An arginine in a loop of the target, a winged helix-turn-helix transcriptional regulator from Sphingomonas, offered a binder both a positive charge and a long flank to lie against. The binder was a 118-residue nanobody, numbered here sequentially along its chain. All structures and effects described were computed from models of the interface, not measured.

Target sequence: MILRDAALGIARFDDFRRSLGIAPNILTRRLAALVRDGLLQKRRYSERPPRDEYQLTAAGRDYIPVLQAIAAWGRTHHGEGKLSTLIDSETGRVVDPVVVDRATGRPLSEMALRYERAED

Starting nanobody: QVKLEESGGGLVQAGGSLRLSCAASGSVSRIKRMGWFRQAPGKEREFVADITLAYGYTYYADSVKGRFTIYRDNYKNTVYLQMNSLKPEDTAVYYCNAEDVLRGEDYWGQGTQVTVSS

Folding the sequences together gives this model.
């Protein structure tokens, strides 16, 4: 997965290709889509010769925890013992992410919630 | 809070070798990529080499490819730059760089001087 590799510091086309094992034309299209969606940006890191890499944007960095929560949901409901686990590098503990309200820290599943339509 | 300490710079004759070291301390578990940049007097800082710590993937500027090797110590938070076949054009201050990709933060060392005499 491109965004997971980006979170691990992968930024260059050839490194994504080696890590993901996908055809170059497919990787090109997927990277372009992620740039179009504002999750990656191309950055010039060498002028001579000109060289670019794909870096996470602020939106891309914010998306990584969303992917981690989706993966945790998948492990709980569809997982087999071979799925990767999320580890806190400093403590060695397995992390089980949950979605909370930023202001209160309360899990969304424990709140009484309603939706309001945006005005036209 | 990542601190980077460079060492290994010095004066060497053309054709010689040096090994630079960069030891990272502090909140090092979040660092995903480490590398080296250099800056000669009156010139812009330029990329030299880096390594992706999770997978060990390396990348080199064309000007140093085949002469320089970046690698890490698996037991320490230390990255090395082995510089062989040094040229006067390699004379610069060499800076270690470390990246916390998920915070979008870069950390820099103070630099170590490399001087290659003809």
């Amino acid at each position: 997965m491109i965004l997971r590799d980006a979170a691990l510091g992968i930024a260059r086309f050839d490194d994504f290709r080696r890590s993901l094992g996908i055809a170059p034309n497919i990787l090109t299209r997927r990277l372009a889509a992620l740039v179009r969606d504002g999750l990656l940006q191309k950055r010039r890191y060498s002028e001579r010769p000109p060289r670019d890499e794909y870096q996470l944007t602020a939106a891309g960095r914010d998306y990584i925890p969303v992917l981690q929560a989706i993966a945790a949901w998948g492990r709980t409901h569809h997982g087999e013992g071979k799925l990767s686990t999320l580890i806190d590098s400093e403590t060695g503990r397995v992390v089980d992410p949950v979605v909370v309200d930023r202001a209160t820290g309360r899990p969304l599943s424990e709140m009484a919630l309603r939706y309001e339509r945006a005005e036209d | 809070q990542v601190k980077l300490e460079e060492s290994g710079g010095g004066l060497v004759q053309a054709g010689g070798s040096l090994r630079l070291s960069c030891a990272a301390s502090g909140s090092v578990s979040r660092i995903k990529r480490m590398g080296w940049f250099r800056q000669a007097p009156g010139k812009e800082r330029e990329f030299v080499a880096d390594i992706t710590l999770a997978y060990g993937y390396t990348y080199y500027a064309d000007s140093v490819k085949g002469r320089f090797t970046i690698y890490r110590d698996n037991y320490k938070n230390t990255v090395y730059l082995q510089m062989n076949s040094l040229k006067p054009e390699d004379t610069a201050v060499y800076y270690c760089n470390a990246e916390d990709v998920l915070r979008g933060e870069d950390y820099w060392g103070q630099g170590t001087q490399v001087t290659v005499s003809s």

That arginine, Arg12, formed a salt bridge with the nanobody's Asp50. Beside it, the target's stretch from Ala7 to Ile10 offered a largely nonpolar surface to the three binding loops, CDR1 to CDR3. Each trial mutated the best design so far, the incumbent, and was compared with it.

The first trial was Ser29→Gly + Arg33→Tyr + Tyr59→Phe. In CDR1, Ser29 had touched the target's Ser89, and Arg33 had paired with Glu53 while lying near the like-charged Arg12. Tyr59, in CDR2, had rested against Arg12 and hydrogen-bonded to Tyr45 and Arg51. The variant greatly underperformed in silico and had no reliable pose. Lost polar contacts may have contributed.

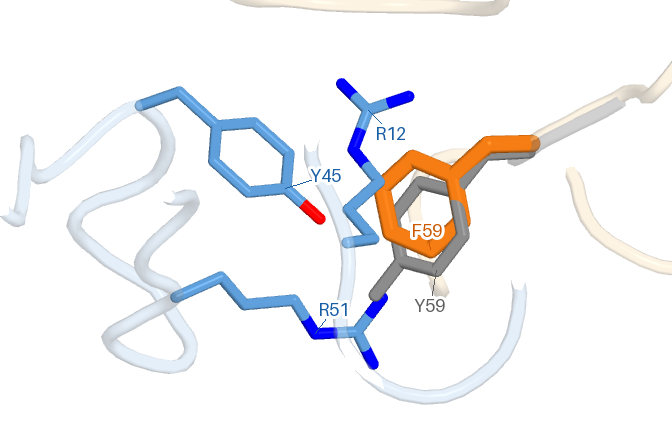
Tyr59→Phe overlaid on the incumbent's pose near Arg12, Tyr45 and Arg51, with the old side chain gray, the new one orange and target residues blue. Each close-up shows one of several predicted models, with close polar atoms joined by dashes; the discussion ignores those that don't recur across predictions.

Arg33→Thr + Ala54→Met + Tyr59→Asp revisited two of those positions and enlarged a CDR2 alanine that had touched the target's Leu8. Predicted affinity fell sharply. The model could not place the nanobody with confidence, though the bridge to Glu53 was again a plausible casualty.

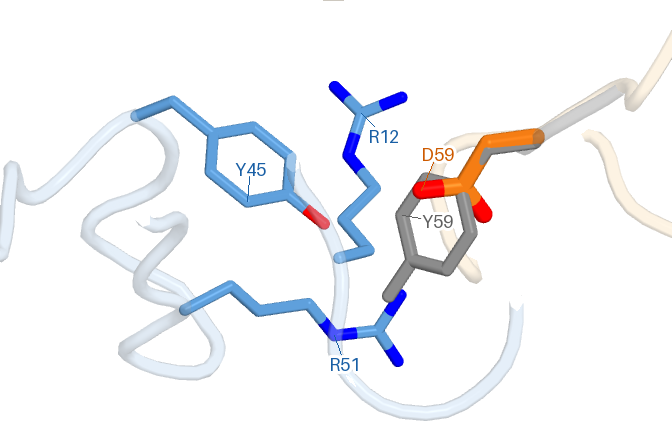
Tyr59→Asp overlaid on the incumbent's pose, with Arg12, Tyr45 and Arg51.

Lys32→Asp + Thr52→Ile + Arg103→Thr altered all three loops. Lys32 had lain against the target's Leu8, Thr52 against Gly9 and Ile10, and Arg103 had grazed Arg61. The set was predicted to destabilize the complex severely, and no dependable structure showed why.

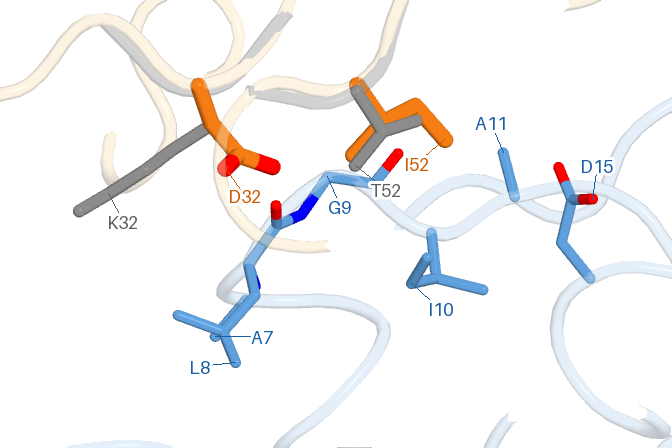
Lys32→Asp and Thr52→Ile on the incumbent's pose, beside target residues Ala7 to Ala11 and Asp15.

Lys32→Gln + Glu105→Leu paired a neutral replacement at the Leu8 contact with a mutation of a CDR3 glutamate that had no steady partner. This variant was predicted to bind far worse. Its placement was uncertain, and the original contacts offered no explanation.

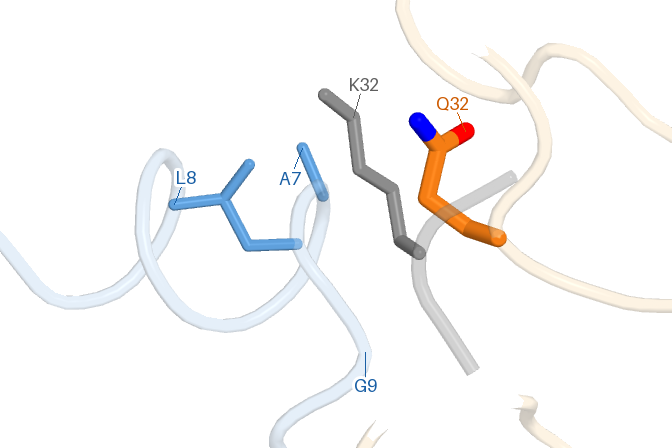
Lys32→Gln near the target's Ala7, Leu8 and Gly9.

Ser29→Tyr + Arg33→Thr + Tyr55→Arg changed the contacts with Ser89 and Glu53, along with a CDR2 tyrosine that had hydrogen-bonded to the target's Asp5 and covered Leu8 and Ile10. Predicted affinity decreased steeply, with no convincing pose. Arginine may have suited that nonpolar patch poorly, but its effect was not isolated.

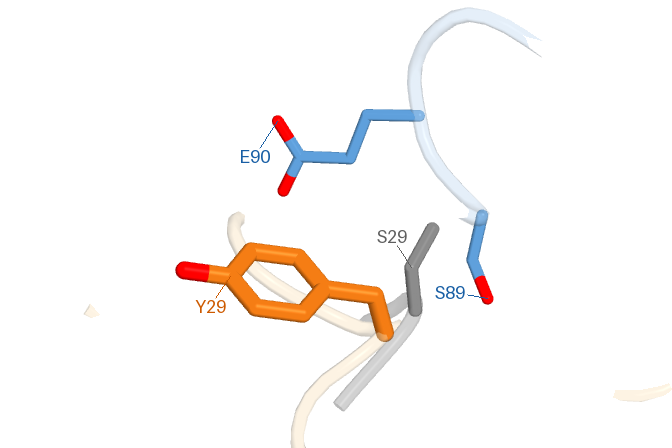
Ser29→Tyr on the incumbent's pose, near Ser89 and Glu90.

In Tyr57→Phe + Leu102→Lys, the CDR2 tyrosine had rested on the target's Ile10, Asp15 and Arg18, and the CDR3 leucine on Ala7 and Ile64. The pair underperformed badly in silico and left the binding mode unresolved. Placing a charge against two nonpolar side chains was a possible cause.

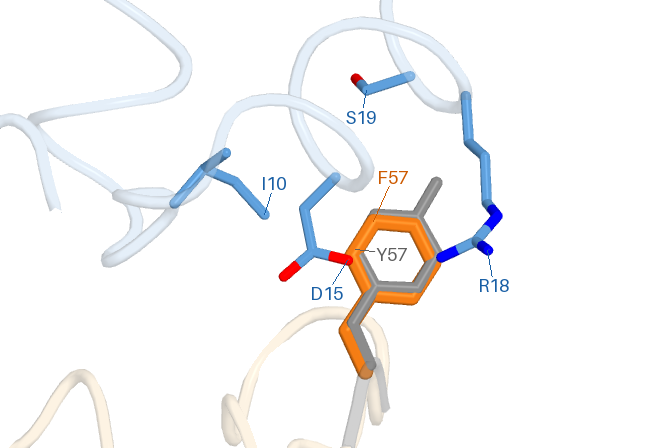
Tyr57→Phe on the incumbent's pose, with Ile10, Asp15, Arg18 and Ser19.

Tyr59→Gly removed the side chain that had touched the target's Arg12, Tyr45 and Arg51. The variant was predicted to bind far better and became the incumbent. Gly59 only brushed Arg12, and Thr52 lost its contact with Gly9. The nanobody's Glu99 gained a salt bridge to Arg43, while Arg33 came near Arg43 and Asp50 near Glu53, both like-charge approaches. These shifts suggested that the ring, despite its hydrogen bonds, had kept the nanobody from settling into a better position.

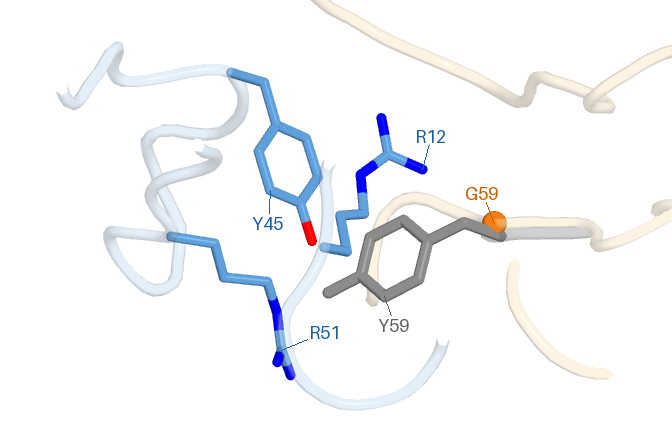
Tyr59→Gly beside the target's Arg12, Tyr45 and Arg51.

On this background, Tyr57→Ile + Arg103→Gly replaced the ring over Ile10, Asp15 and Arg18 and removed the light contact with Arg61. Predicted affinity dropped greatly, and no trustworthy pose emerged. A branched side chain may have covered that surface less well than a flat ring, or glycine may have loosened CDR3.

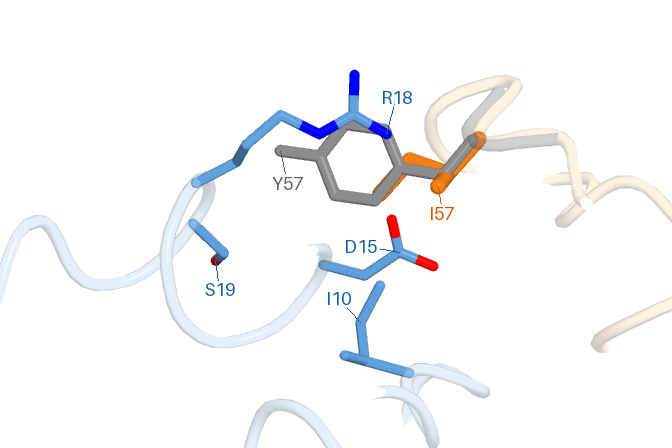
Tyr57→Ile on the incumbent's pose, among Ile10, Asp15, Arg18 and Ser19.

Lys32→Asn + Tyr55→Phe + Arg103→Thr shortened the residues at the target's Leu8 and Arg61 and deleted the hydroxyl directed at Asp5. Together they were predicted to destabilize the complex strongly. With the geometry uncertain, the missing hydrogen bond was only one candidate explanation.

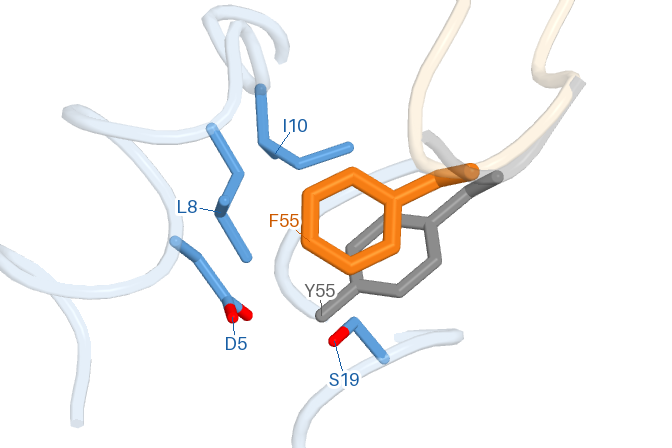
Tyr55→Phe on the incumbent's pose, with Asp5, Leu8, Ile10 and Ser19.

Ser29→Ala took the hydroxyl from the residue touching the target's Ser89. Predicted affinity was essentially unchanged, and the incumbent stayed. Ala29 touched both Ser89 and Glu90, so the hydroxyl appeared dispensable.

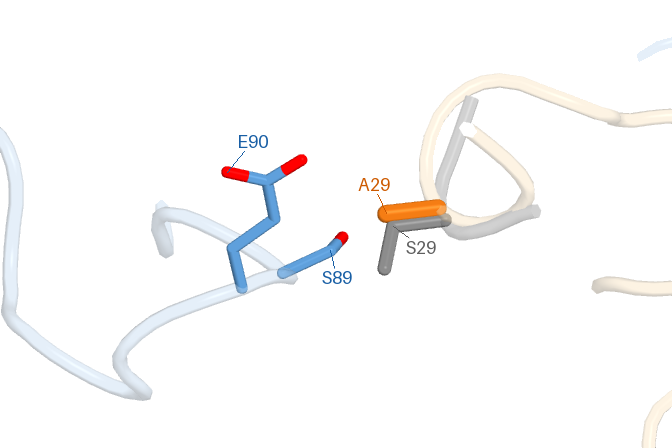
Ser29→Ala next to the target's Ser89 and Glu90.

Thr52→Trp + Val101→Trp put large rings where compact residues had met the target's Ile10 and Ala7, respectively. The variant was predicted to bind much worse and could not be positioned reliably. One or both rings probably lacked room.

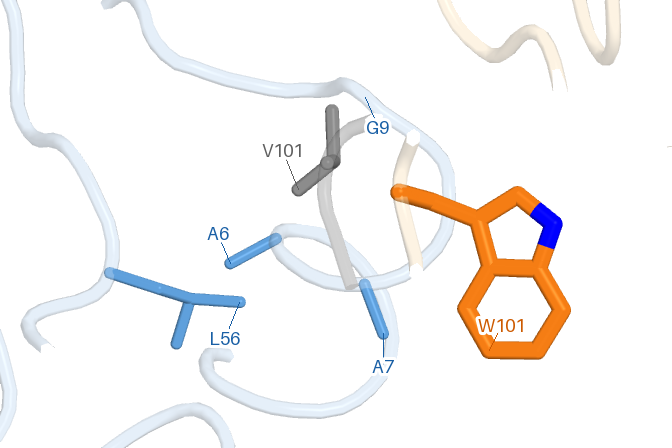
Val101→Trp on the incumbent's pose, near Ala6, Ala7, Gly9 and Leu56.

Lys32→Gln + Tyr57→Phe + Glu99→Lys changed the residue on Leu8, the ring on Ile10, Asp15 and Arg18, and the CDR3 partner of Arg43. The combination outperformed the incumbent in silico, and all three mutations were carried forward. Gln32 and Phe57 kept their predecessors' contacts, Lys99 had no steady partner, and Arg33 no longer lay near Arg43. Relief of that repulsion may have helped, but no single mutation could be credited. Gln32 and Phe57 had each appeared in an earlier losing pair, so their companions or the background evidently mattered.

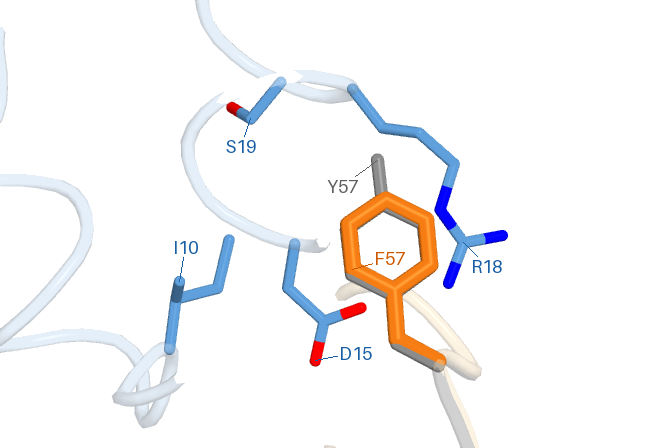
Tyr57→Phe with the target's Ile10, Asp15, Arg18 and Ser19.

Asp50→Leu + Gly59→Tyr replaced the CDR2 aspartate, which had paired with Arg12 while lying near Glu53, and restored the ring where glycine had brushed Arg12. A large decrease in predicted affinity followed, with no credible pose. Losing the salt bridge and reintroducing bulk could each have been responsible.

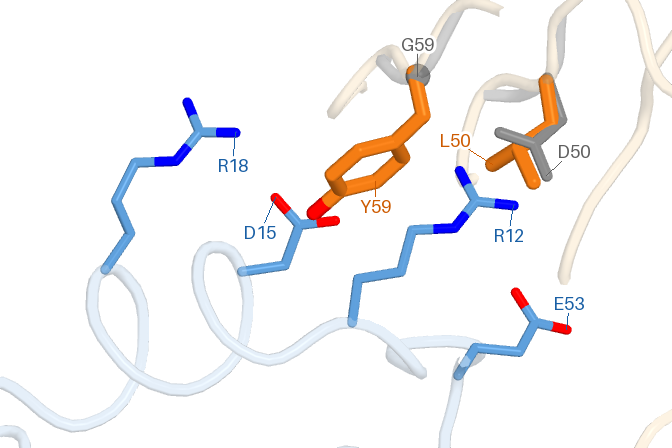
Gly59→Tyr and Asp50→Leu on the incumbent's pose, with Arg12, Asp15, Arg18 and Glu53.

Asp50→Gln + Leu102→Tyr neutralized the same partner of Arg12 and enlarged the residue on Ala7 and Ile64. The variant underperformed by a wide margin in silico. Gln50 lay against Arg12 and hydrogen-bonded to it, and Tyr102 kept the leucine's contacts. The nanobody's Phe47 gained contact with Arg12 and Ala54 with Leu8, and Arg33 left the vicinity of Arg12, but Tyr55 lost its hydrogen bond to Asp5. The new contacts apparently did not repay the loss of that bond and the salt bridge.

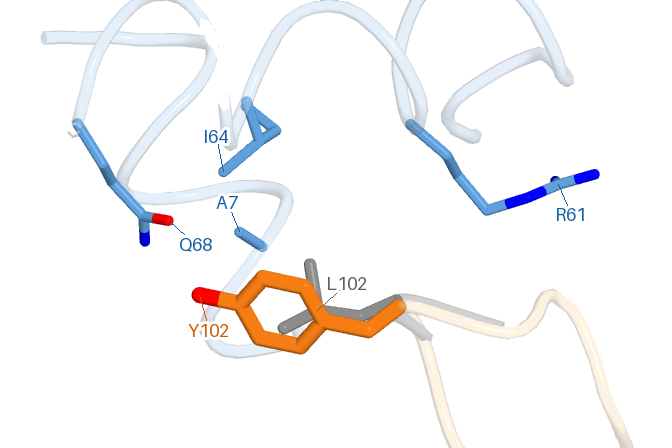
Leu102→Tyr near the target's Ala7, Arg61, Ile64 and Gln68.

Arg33→Ile, made alone, removed both the pairing with the target's Glu53 and the like charge near Arg12. It was predicted to bind far worse, and no firm binding mode was found. The salt bridge seemingly outweighed the repulsion, consistent with the poor showing of every variant carrying tyrosine or threonine here.

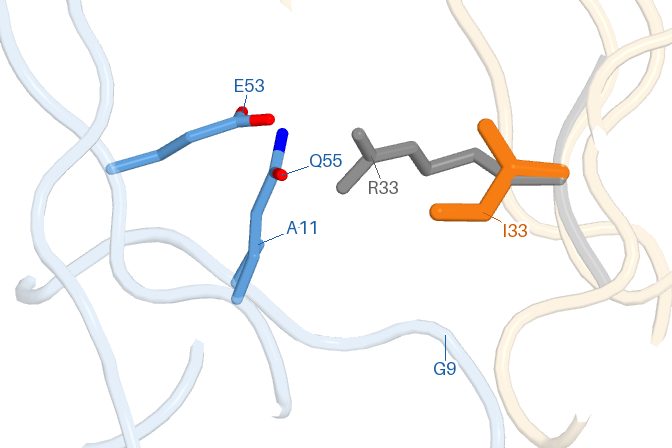
Arg33→Ile on the incumbent's pose, with Gly9, Ala11, Glu53 and Gln55.

Ser29→Ala + Thr52→Val removed hydroxyls from the residue on Ser89 and from one that by then only skimmed Gly9 and Ile10. Predicted affinity increased, and both mutations were kept. Ala29 still touched Ser89, Val52 sat against Gly9 and Ile10, and Gln32 gained contact with Gly9. Since Ala29 had been neutral on an earlier background, valine was the likelier contributor, though it was never tested alone. It matches threonine in size but is nonpolar, whereas the larger isoleucine and tryptophan had appeared only in losing combinations.

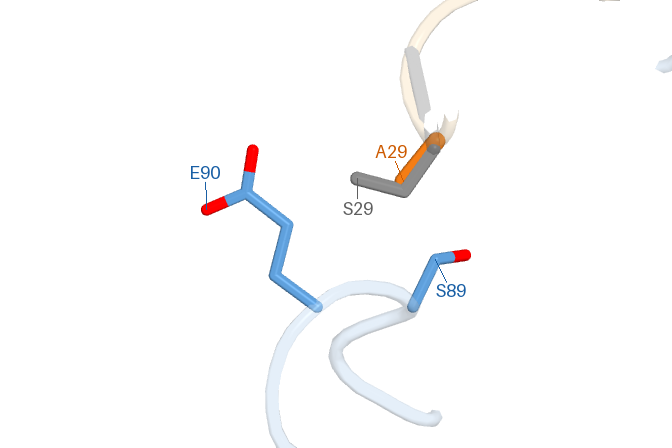
Ser29→Ala beside the target's Ser89 and Glu90.

The best design overall thus carried Ser29→Ala + Lys32→Gln + Thr52→Val + Tyr57→Phe + Tyr59→Gly + Glu99→Lys. It had a confidently modelled interface and was predicted to bind far better than the starting nanobody.

Final nanobody: QVKLEESGGGLVQAGGSLRLSCAASGSVARIQRMGWFRQAPGKEREFVADIVLAYGFTGYADSVKGRFTIYRDNYKNTVYLQMNSLKPEDTAVYYCNAKDVLRGEDYWGQGTQVTVSS

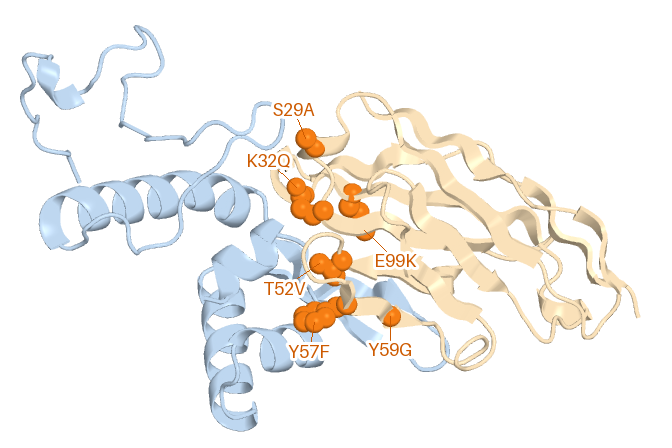
The final complex, with the target pale blue, the nanobody pale orange and side chains that differ from the start as orange spheres.

For this target, the predictions favored a close nonpolar fit flanked by charge pairs. The clearest evidence, from single mutations, supported arginine at nanobody position 33, opposite the target's Glu53, and glycine in place of tyrosine at 59. Evidence from combinations favored aspartate at 50 for Arg12, a compact valine at 52 on Gly9 and Ile10, tyrosine at 55 to cover Leu8 and Ile10 and reach Asp5, an aromatic ring at 57, and leucine at 102 against Ala7 and Ile64. Glutamine fitted at 32, and either small residue served at 29. The framework's Phe47 on Tyr45 and Asp62 paired with Arg51 persisted but were never varied. The predictions disfavored breaking the salt bridges to Glu53 or Arg12 and, less certainly, adding bulk at 52, 59 or 101 or placing charge on the nonpolar surface.